# Side-chain swaps in a minibinder against a MalT-like TPR region protein

The target was a MalT-like TPR region domain-containing protein from Hyphomonadaceae, and its sequence may represent a single domain.

Target sequence: MAQIAMIEGRYEEAETYLLGALANVGIYYRPRGFDHLSYIADLAENRALADDFEGAQAYLDQAQTVIDQFHGEEGVWHPKLVMAEALLVAKRDGAEAGEAYLRESGMTSQIVSRSLIGSFGWERLGTLGVNTAAL

Starting binder, 89 residues: QLLKVTPDAFADSKFHFYENAFYEALSLLRKGMKEEAKEFAKEMREDVIEDREEVAKALKNAEPEAKAKYEKILKMLEKFIEVYDFLLQ

In silico complex, binder last:
Amino acid sequence: MAQIAMIEGRYEEAETYLLGALANVGIYYRPRGFDHLSYIADLAENRALADDFEGAQAYLDQAQTVIDQFHGEEGVWHPKLVMAEALLVAKRDGAEAGEAYLRESGMTSQIVSRSLIGSFGWERLGTLGVNTAAL
Amino acid sequence: QLLKVTPDAFADSKFHFYENAFYEALSLLRKGMKEEAKEFAKEMREDVIEDREEVAKALKNAEPEAKAKYEKILKMLEKFIEVYDFLLQ
Repeated sequence: MAQIAMIEGRYEEAETYLLGALANVGIYYRPRGFDHLSYIADLAENRALADDFEGAQAYLDQAQTVIDQFHGEEGVWHPKLVMAEALLVAKRDGAEAGEAYLRESGMTSQIVSRSLIGSFGWERLGTLGVNTAAL
Repeated sequence: QLLKVTPDAFADSKFHFYENAFYEALSLLRKGMKEEAKEFAKEMREDVIEDREEVAKALKNAEPEAKAKYEKILKMLEKFIEVYDFLLQ
């Protein structure tokens, strides 16, 4: 599973799996739906973990292109994309920038605790110095 | 329907589906589309409850080896009920 590979630092293996999953994602609600965006978010997270900030940003830009083309002018608020961008910003620009991004996005500890995002990404942000307890 | 798939195959397909459906409902809520989000979350919650009933039936007849997997699936389905309830409050 790609998450295990990412935890263990095997970023090329994780990306290969995620690209395969992205290529085979089904159309559950509409083309380029939330499951498609979830895989792009994982790809961005994986690149950020590997300290490839340009590569992570490229995946986030790809996700935004998908949102713009398939999800209307109102766009979407996708929690995995928010978390992936928060990770990128925290690693590239520092913990204060990551915290500010999360506050602006509307992500909160309540949403994380009541959702399927899980504690792994939240703990990672805390390790980077983001004050997740205040969110 | 559960009898046609292994516990692992059920978990892979259903958890992926419910997870992303939750993200879509949460997006609607965050965008101020509260009634649409609640209607969608209610429908998904009902589907989760139906799956829980099917898994509970499968657990009763499961081989000892599969019982632990079905118990883990039940715990995750209970978690999905909780996350959809969060959206419905």

The site combined helical and loop residues of the target. It offered aromatic surfaces at Tyr29, Phe34 and Trp77, charges at Arg30 and Asp35, and a mixed stretch from Gln110 to Gly118 that included Ile111, Arg114 and Leu116. The binder's first helix supplied most of the starting contacts, its second reached target Tyr29, and its third lay against the mixed stretch.

Every structure here was computed, and every judgement of binding was drawn from those models, with nothing measured. Each mutant was made from, and compared with, the best design so far, called the incumbent.

## 1. Asparagine 20 to tryptophan and alanine 21 to tyrosine

Both swaps lay in the binder's first helix. Asn20 touched target Phe34 and Asp35 and hydrogen-bonded to Ser38, while Ala21 had no consistent contact. The mutant was predicted to bind far worse and could not be placed reliably on the target. Tryptophan may have been too bulky for the space around Asn20, although the tyrosine could also have contributed.

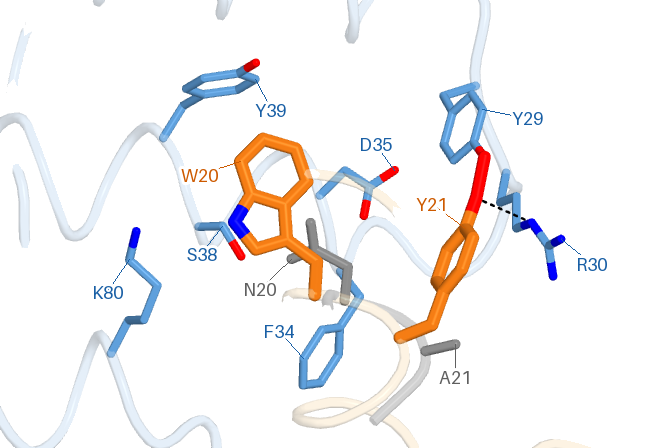
Asparagine 20 to tryptophan and alanine 21 to tyrosine near target Phe34, Asp35 and Ser38, with old side chains gray, new ones orange and target residues blue. In every panel, a dashed line is a polar contact in that particular model; some don't hold up in repeat predictions, and the text doesn't count them.

## 2. Asparagine 20 to lysine and phenylalanine 40 to lysine

One lysine replaced binder Asn20, the partner of target Ser38. The other replaced Phe40, which leaned on target Tyr29 from the second helix. The result was a far poorer predicted binder, with no dependable bound arrangement. Long, charged side chains probably stood in badly for a compact amide and an aromatic ring, but their effects could not be separated.

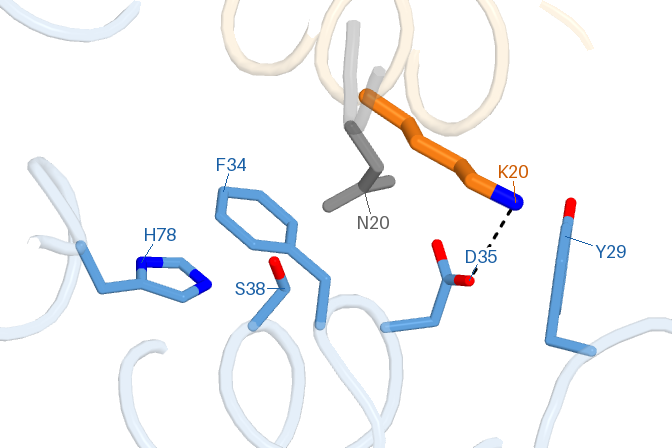
Asparagine 20 to lysine, shown with target Phe34, Asp35, Ser38 and His78.

## 3. Glutamate 24 to isoleucine and phenylalanine 40 to leucine

Glu24, in the binder's first helix, formed a salt bridge with target Arg30 and rested against Phe34. Binder Phe40 touched target Tyr29. With both replaced, the design was predicted to bind much worse, and its position on the target was uncertain. Isoleucine cannot pair with a charge and leucine lacks a flat ring, so either loss might have mattered.

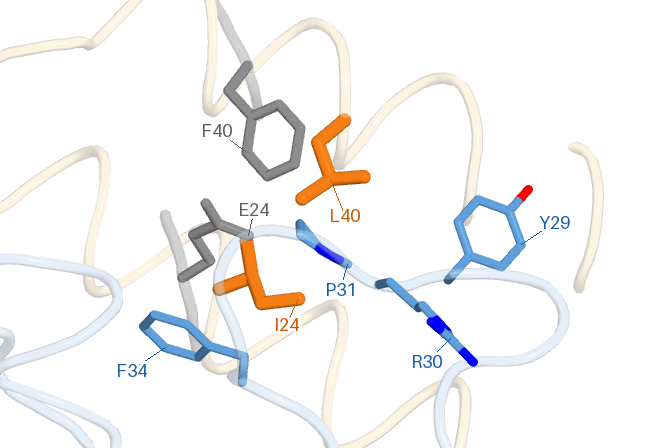
Glutamate 24 to isoleucine and phenylalanine 40 to leucine, beside target Tyr29, Arg30 and Phe34.

## 4. Phenylalanine 17 to glutamate

Phe17 lay against target Tyr29 from the binder's first helix. This single swap made a much poorer predicted binder, for which no trustworthy complex emerged. The likely reason was that a carboxylate, which prefers water, could not replace a ring in covering the tyrosine.

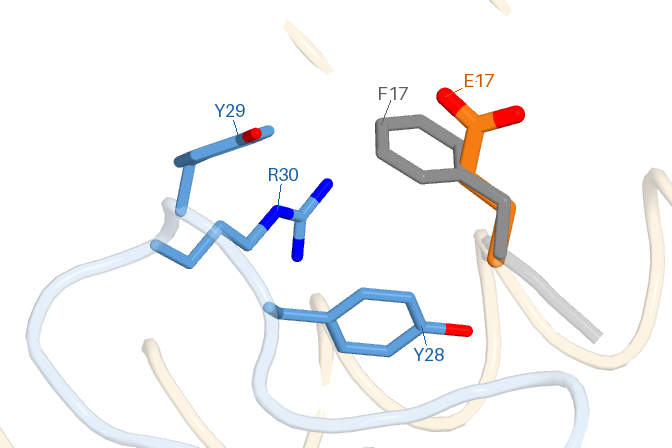
Phenylalanine 17 to glutamate, with target Tyr28, Tyr29 and Arg30.

## 5. Glutamate 24 to proline

Proline took the place of binder Glu24, which touched target Phe34 and paired with Arg30. The mutant was predicted to bind far worse and had no well-defined placement. Proline removed the charge and, lacking a backbone amide hydrogen, may also have distorted the helix that carried most of the interface.

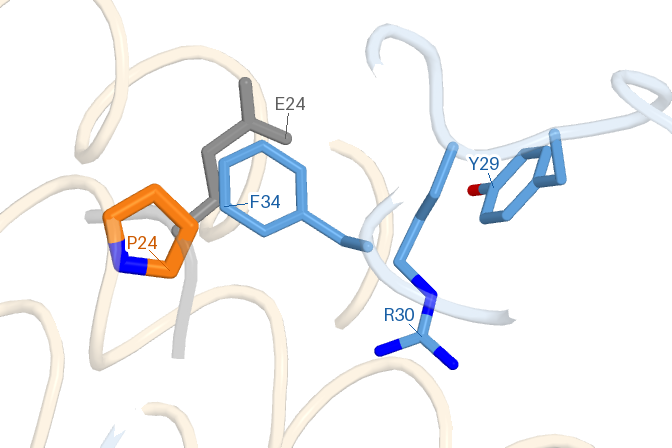
Glutamate 24 to proline, near target Tyr29, Arg30 and Phe34.

## 6. Asparagine 20 to arginine and phenylalanine 22 to isoleucine

In the binder's first helix, Asn20 met target Phe34, Asp35 and Ser38, and Phe22 touched Ser115. Together the swaps gave a far poorer predicted binder that could not be positioned with confidence. Crowding at position 20 was again plausible, though losing the ring at position 22 offered another explanation.

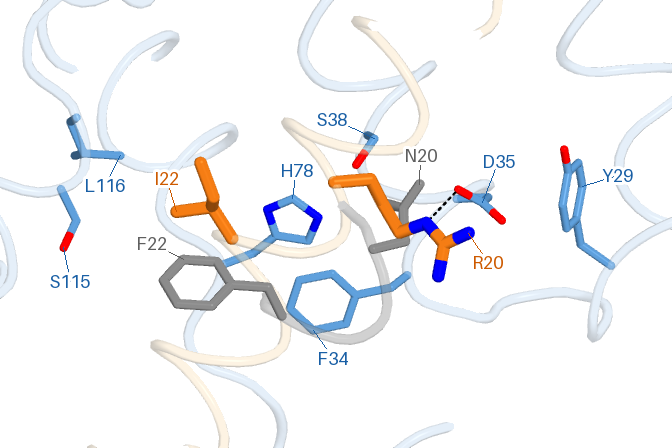
Asparagine 20 to arginine and phenylalanine 22 to isoleucine, with target Phe34, Asp35, Ser38 and Ser115.

## 7. Valine 83 to asparagine

Val83, in the binder's third helix, touched target Arg114 and Leu116. The mutant was predicted to bind better and became the incumbent.

Asn83 stayed against Arg114 and hydrogen-bonded to both its backbone and its side chain. Binder Glu19 gained hydrogen bonds to target Ser115 and the Leu116 backbone, while binder Phe22 lost touch with Ser115 and binder Arg30 with Gly106. A small amide seemed to suit this loop, whose polar groups valine's side chain could not satisfy.

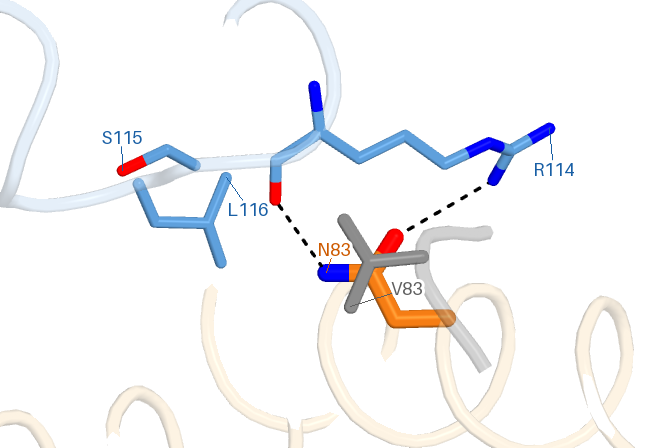
Valine 83 to asparagine, facing target Arg114, Ser115 and Leu116.

## 8. Phenylalanine 22 to tyrosine

In the incumbent, binder Phe22 rested on target Arg114. Adding a hydroxyl to its ring produced a better predicted binder, and the swap was carried forward. Tyr22 kept the same partner, and binder Tyr23 lost a contact with target Ser115. The hydroxyl may have suited the polar surroundings, but the contacts did not explain the gain.

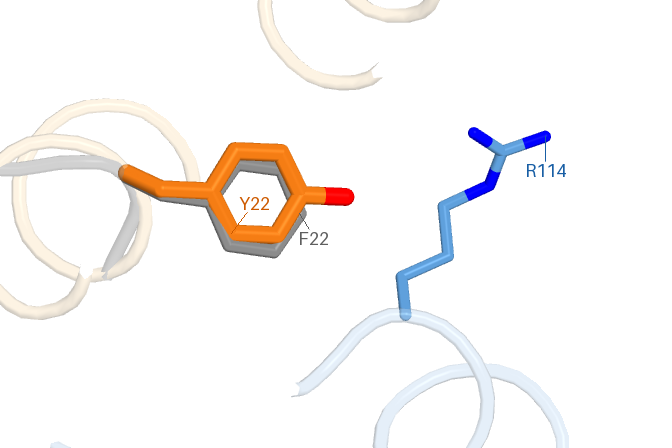
Phenylalanine 22 to tyrosine, beside target Arg114.

## 9. Asparagine 20 to arginine

Binder Asn20 now hydrogen-bonded to target His78 as well as Ser38, and still touched Phe34 and Asp35. With arginine as the only swap, the design was predicted to bind far worse, and no reliable complex was obtained. A positive charge near Asp35 was therefore not enough. Like the tryptophan and lysine mutants, this one suggested that the position had room only for a short side chain.

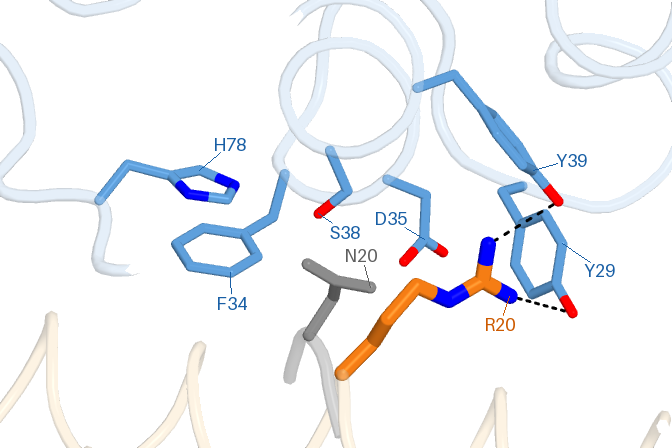
Asparagine 20 to arginine, among target Phe34, Asp35, Ser38 and His78.

## 10. Lysine 79 to asparagine and phenylalanine 86 to tryptophan

Both positions lay in the binder's third helix, where Lys79 touched target Leu116 and Phe86 touched Arg114. The pair was predicted to bind better, and both swaps entered the incumbent.

Asn79 now met Arg114, and Trp86 lay against Gln110 and Ile111. Binder Phe15 moved from target Ile117 to Leu116. Hydrogen bonds formed from binder His16 to Asp35 and from Tyr22 to the Ile111 backbone, while those from Glu19 to Ser115 and Asn20 to Ser38 disappeared. The larger ring may have covered Ile111 well, and removing lysine may have eased repulsion near Arg114, but neither swap was tested alone.

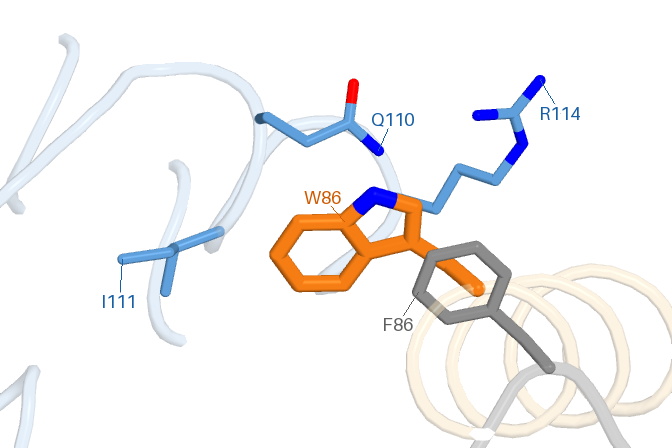
Phenylalanine 86 to tryptophan, with target Gln110, Ile111 and Arg114.

## 11. Leucine 26 to phenylalanine and tryptophan 86 to serine

Leu26, in the binder's first helix, touched target Trp77 and Ile111, and binder Trp86 covered Gln110 and Ile111. This mutant was a far poorer predicted binder. Neither new residue held a consistent contact, and binder Tyr22 also lost its hold on Ile111. Hydrogen bonds from binder His16 and Asn20 to target Ser38 appeared, but the swaps together seemed to have dismantled the nonpolar cluster around Ile111.

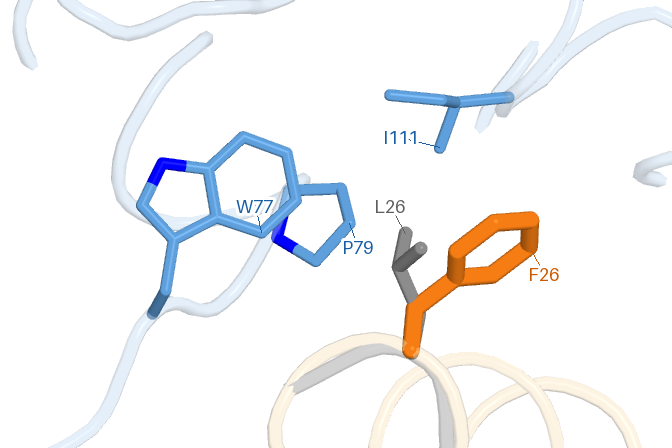
Leucine 26 to phenylalanine, near target Trp77, Pro79 and Ile111.

## 12. Phenylalanine 17 to tyrosine and glutamate 24 to methionine

Binder Phe17 touched target Tyr29, while Glu24 paired with target Arg30 and lay against Phe34. The double mutant was predicted to bind much worse. Tyr17 met target Pro31 instead of Tyr29, and Met24 touched Arg32 and Phe34 without a salt bridge. Binder His16 also lost its hydrogen bond to Asp35. The missing charge pair was a plausible cause, though this mutant alone could not establish it.

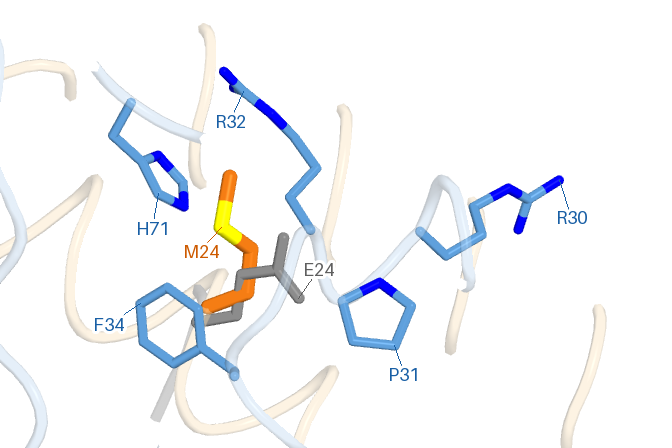
Glutamate 24 to methionine, with target Arg30, Pro31, Arg32 and Phe34.

## 13. Glutamate 24 to lysine

This swap reversed the charge of binder Glu24, the salt-bridge partner of target Arg30. A far poorer predicted binder resulted. Lys24 still touched Phe34, but the bridge was gone, as were the contacts of binder Phe17 with Tyr29 and His16 with Ile117. Touching Phe34 was apparently insufficient, and the lysine was probably repelled by the arginine.

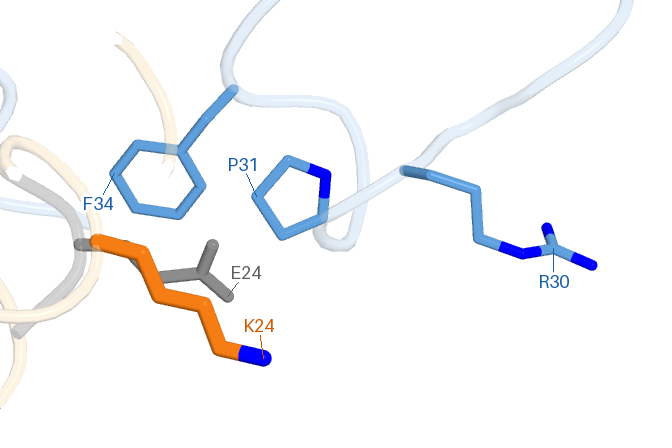
Glutamate 24 to lysine, beside target Arg30, Pro31 and Phe34.

## 14. Histidine 16 to phenylalanine and glutamate 24 to tryptophan

His16, in the binder's first helix, hydrogen-bonded to target Asp35 and touched Tyr39 and Ile117. Glu24 held its bridge to target Arg30. The mutant was predicted to bind worse.

The binder shifted on the target, with Phe16 against Asp35, Ser38 and Tyr39, and Trp24 against Pro31 and Phe34. Both original polar links were lost, although binder Glu19 and Asn20 found new hydrogen bonds. The added rings may have offered some compensation, since the predicted decline was smaller than in the other mutants at position 24.

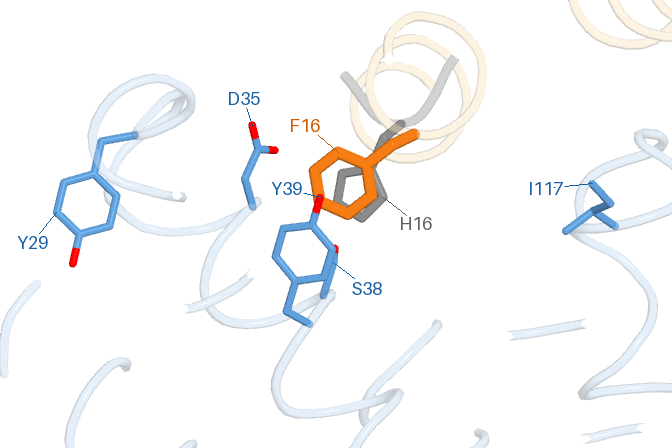
Histidine 16 to phenylalanine, near target Asp35, Ser38, Tyr39 and Ile117.

## 15. Phenylalanine 17 to tyrosine

Here tyrosine alone replaced binder Phe17, the neighbour of target Tyr29. The mutant was predicted to bind about as well as the incumbent, which was retained. Tyr17 preserved the contact, suggesting that the position needed a ring and tolerated a hydroxyl. This also pointed to methionine as the main liability in mutant 12.

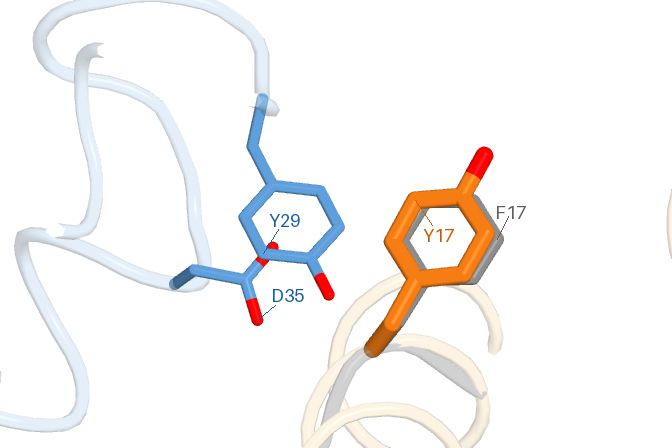
Phenylalanine 17 to tyrosine, with target Tyr29 and Asp35.

## 16. Arginine 30 to tryptophan and asparagine 83 to tyrosine

The binder's own Arg30, in its first helix, lay against target Trp77 and hydrogen-bonded to the Ser105 backbone. Binder Asn83 touched Arg114. These swaps gave a much poorer predicted binder.

Trp30 met target Val76 and Trp77 without the hydrogen bond, and Tyr83 touched Arg114 and Leu116. The binder shifted, losing contacts from Phe15 to Leu116, His16 to Ile117 and Phe17 to Tyr29. One or both bulky rings may have pushed the first helix out of place.

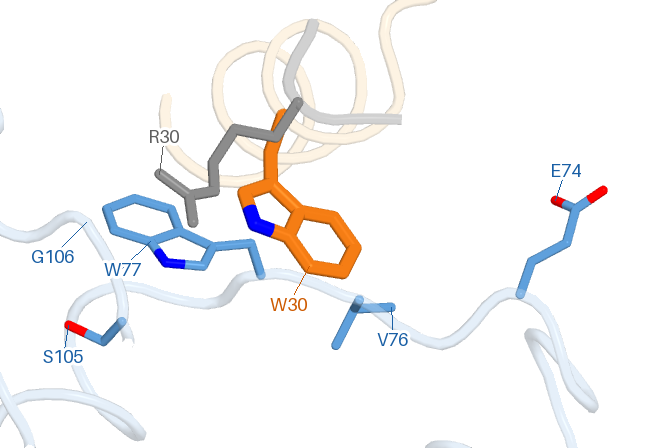
Arginine 30 to tryptophan, near target Val76, Trp77 and Ser105.

## The final design and what the target favored

Mutant 10 was the best design overall. It carried valine 83 to asparagine, phenylalanine 22 to tyrosine, lysine 79 to asparagine and phenylalanine 86 to tryptophan. It was predicted to bind far better than the starting design, and its interface was modelled with confidence.

Final sequence: QLLKVTPDAFADSKFHFYENAYYEALSLLRKGMKEEAKEFAKEMREDVIEDREEVAKALKNAEPEAKAKYEKILKMLENFIENYDWLLQ

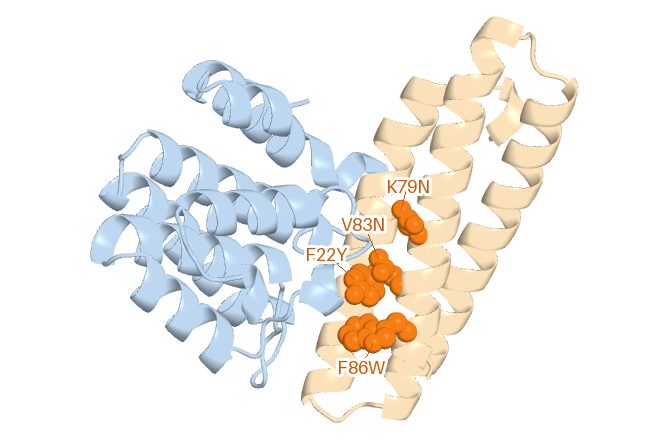
The whole final complex, with the target pale blue, the binder pale orange and the side chains that differ from the start as orange spheres.

Along the binder's first helix, the predictions favored an aromatic ring at position 17 against target Tyr29, a compact asparagine at 20 beside Phe34, Asp35 and His78, and a glutamate at 24 paired with target Arg30. Binder His16, Leu26 and Arg30 also contributed contacts but were changed only in pairs, so their individual importance remained uncertain. Binder Glu19 and Ser27, which hydrogen-bonded to the target backbone, and Tyr23, which lay among Phe34, His78, Pro79 and Lys80, were never varied.

The predicted gains came around target Ile111 and Arg114. There the models favored tyrosine at binder position 22 and asparagine at 83, although the hydrogen bonds of Asn83 did not persist in the final complex. Asparagine at 79 and tryptophan at 86 were favored as a pair, in a design where binder Glu82 also formed a salt bridge with Arg114.

The predictions argued against a carboxylate at position 17, long or bulky side chains at 20, and every tested replacement of Glu24. They also disfavored phenylalanine at 26 combined with serine at 86, and large rings at both 30 and 83. Overall, they favored keeping the close polar pairings of the first helix, with small amides facing target Arg114 and aromatic rings against Ile111.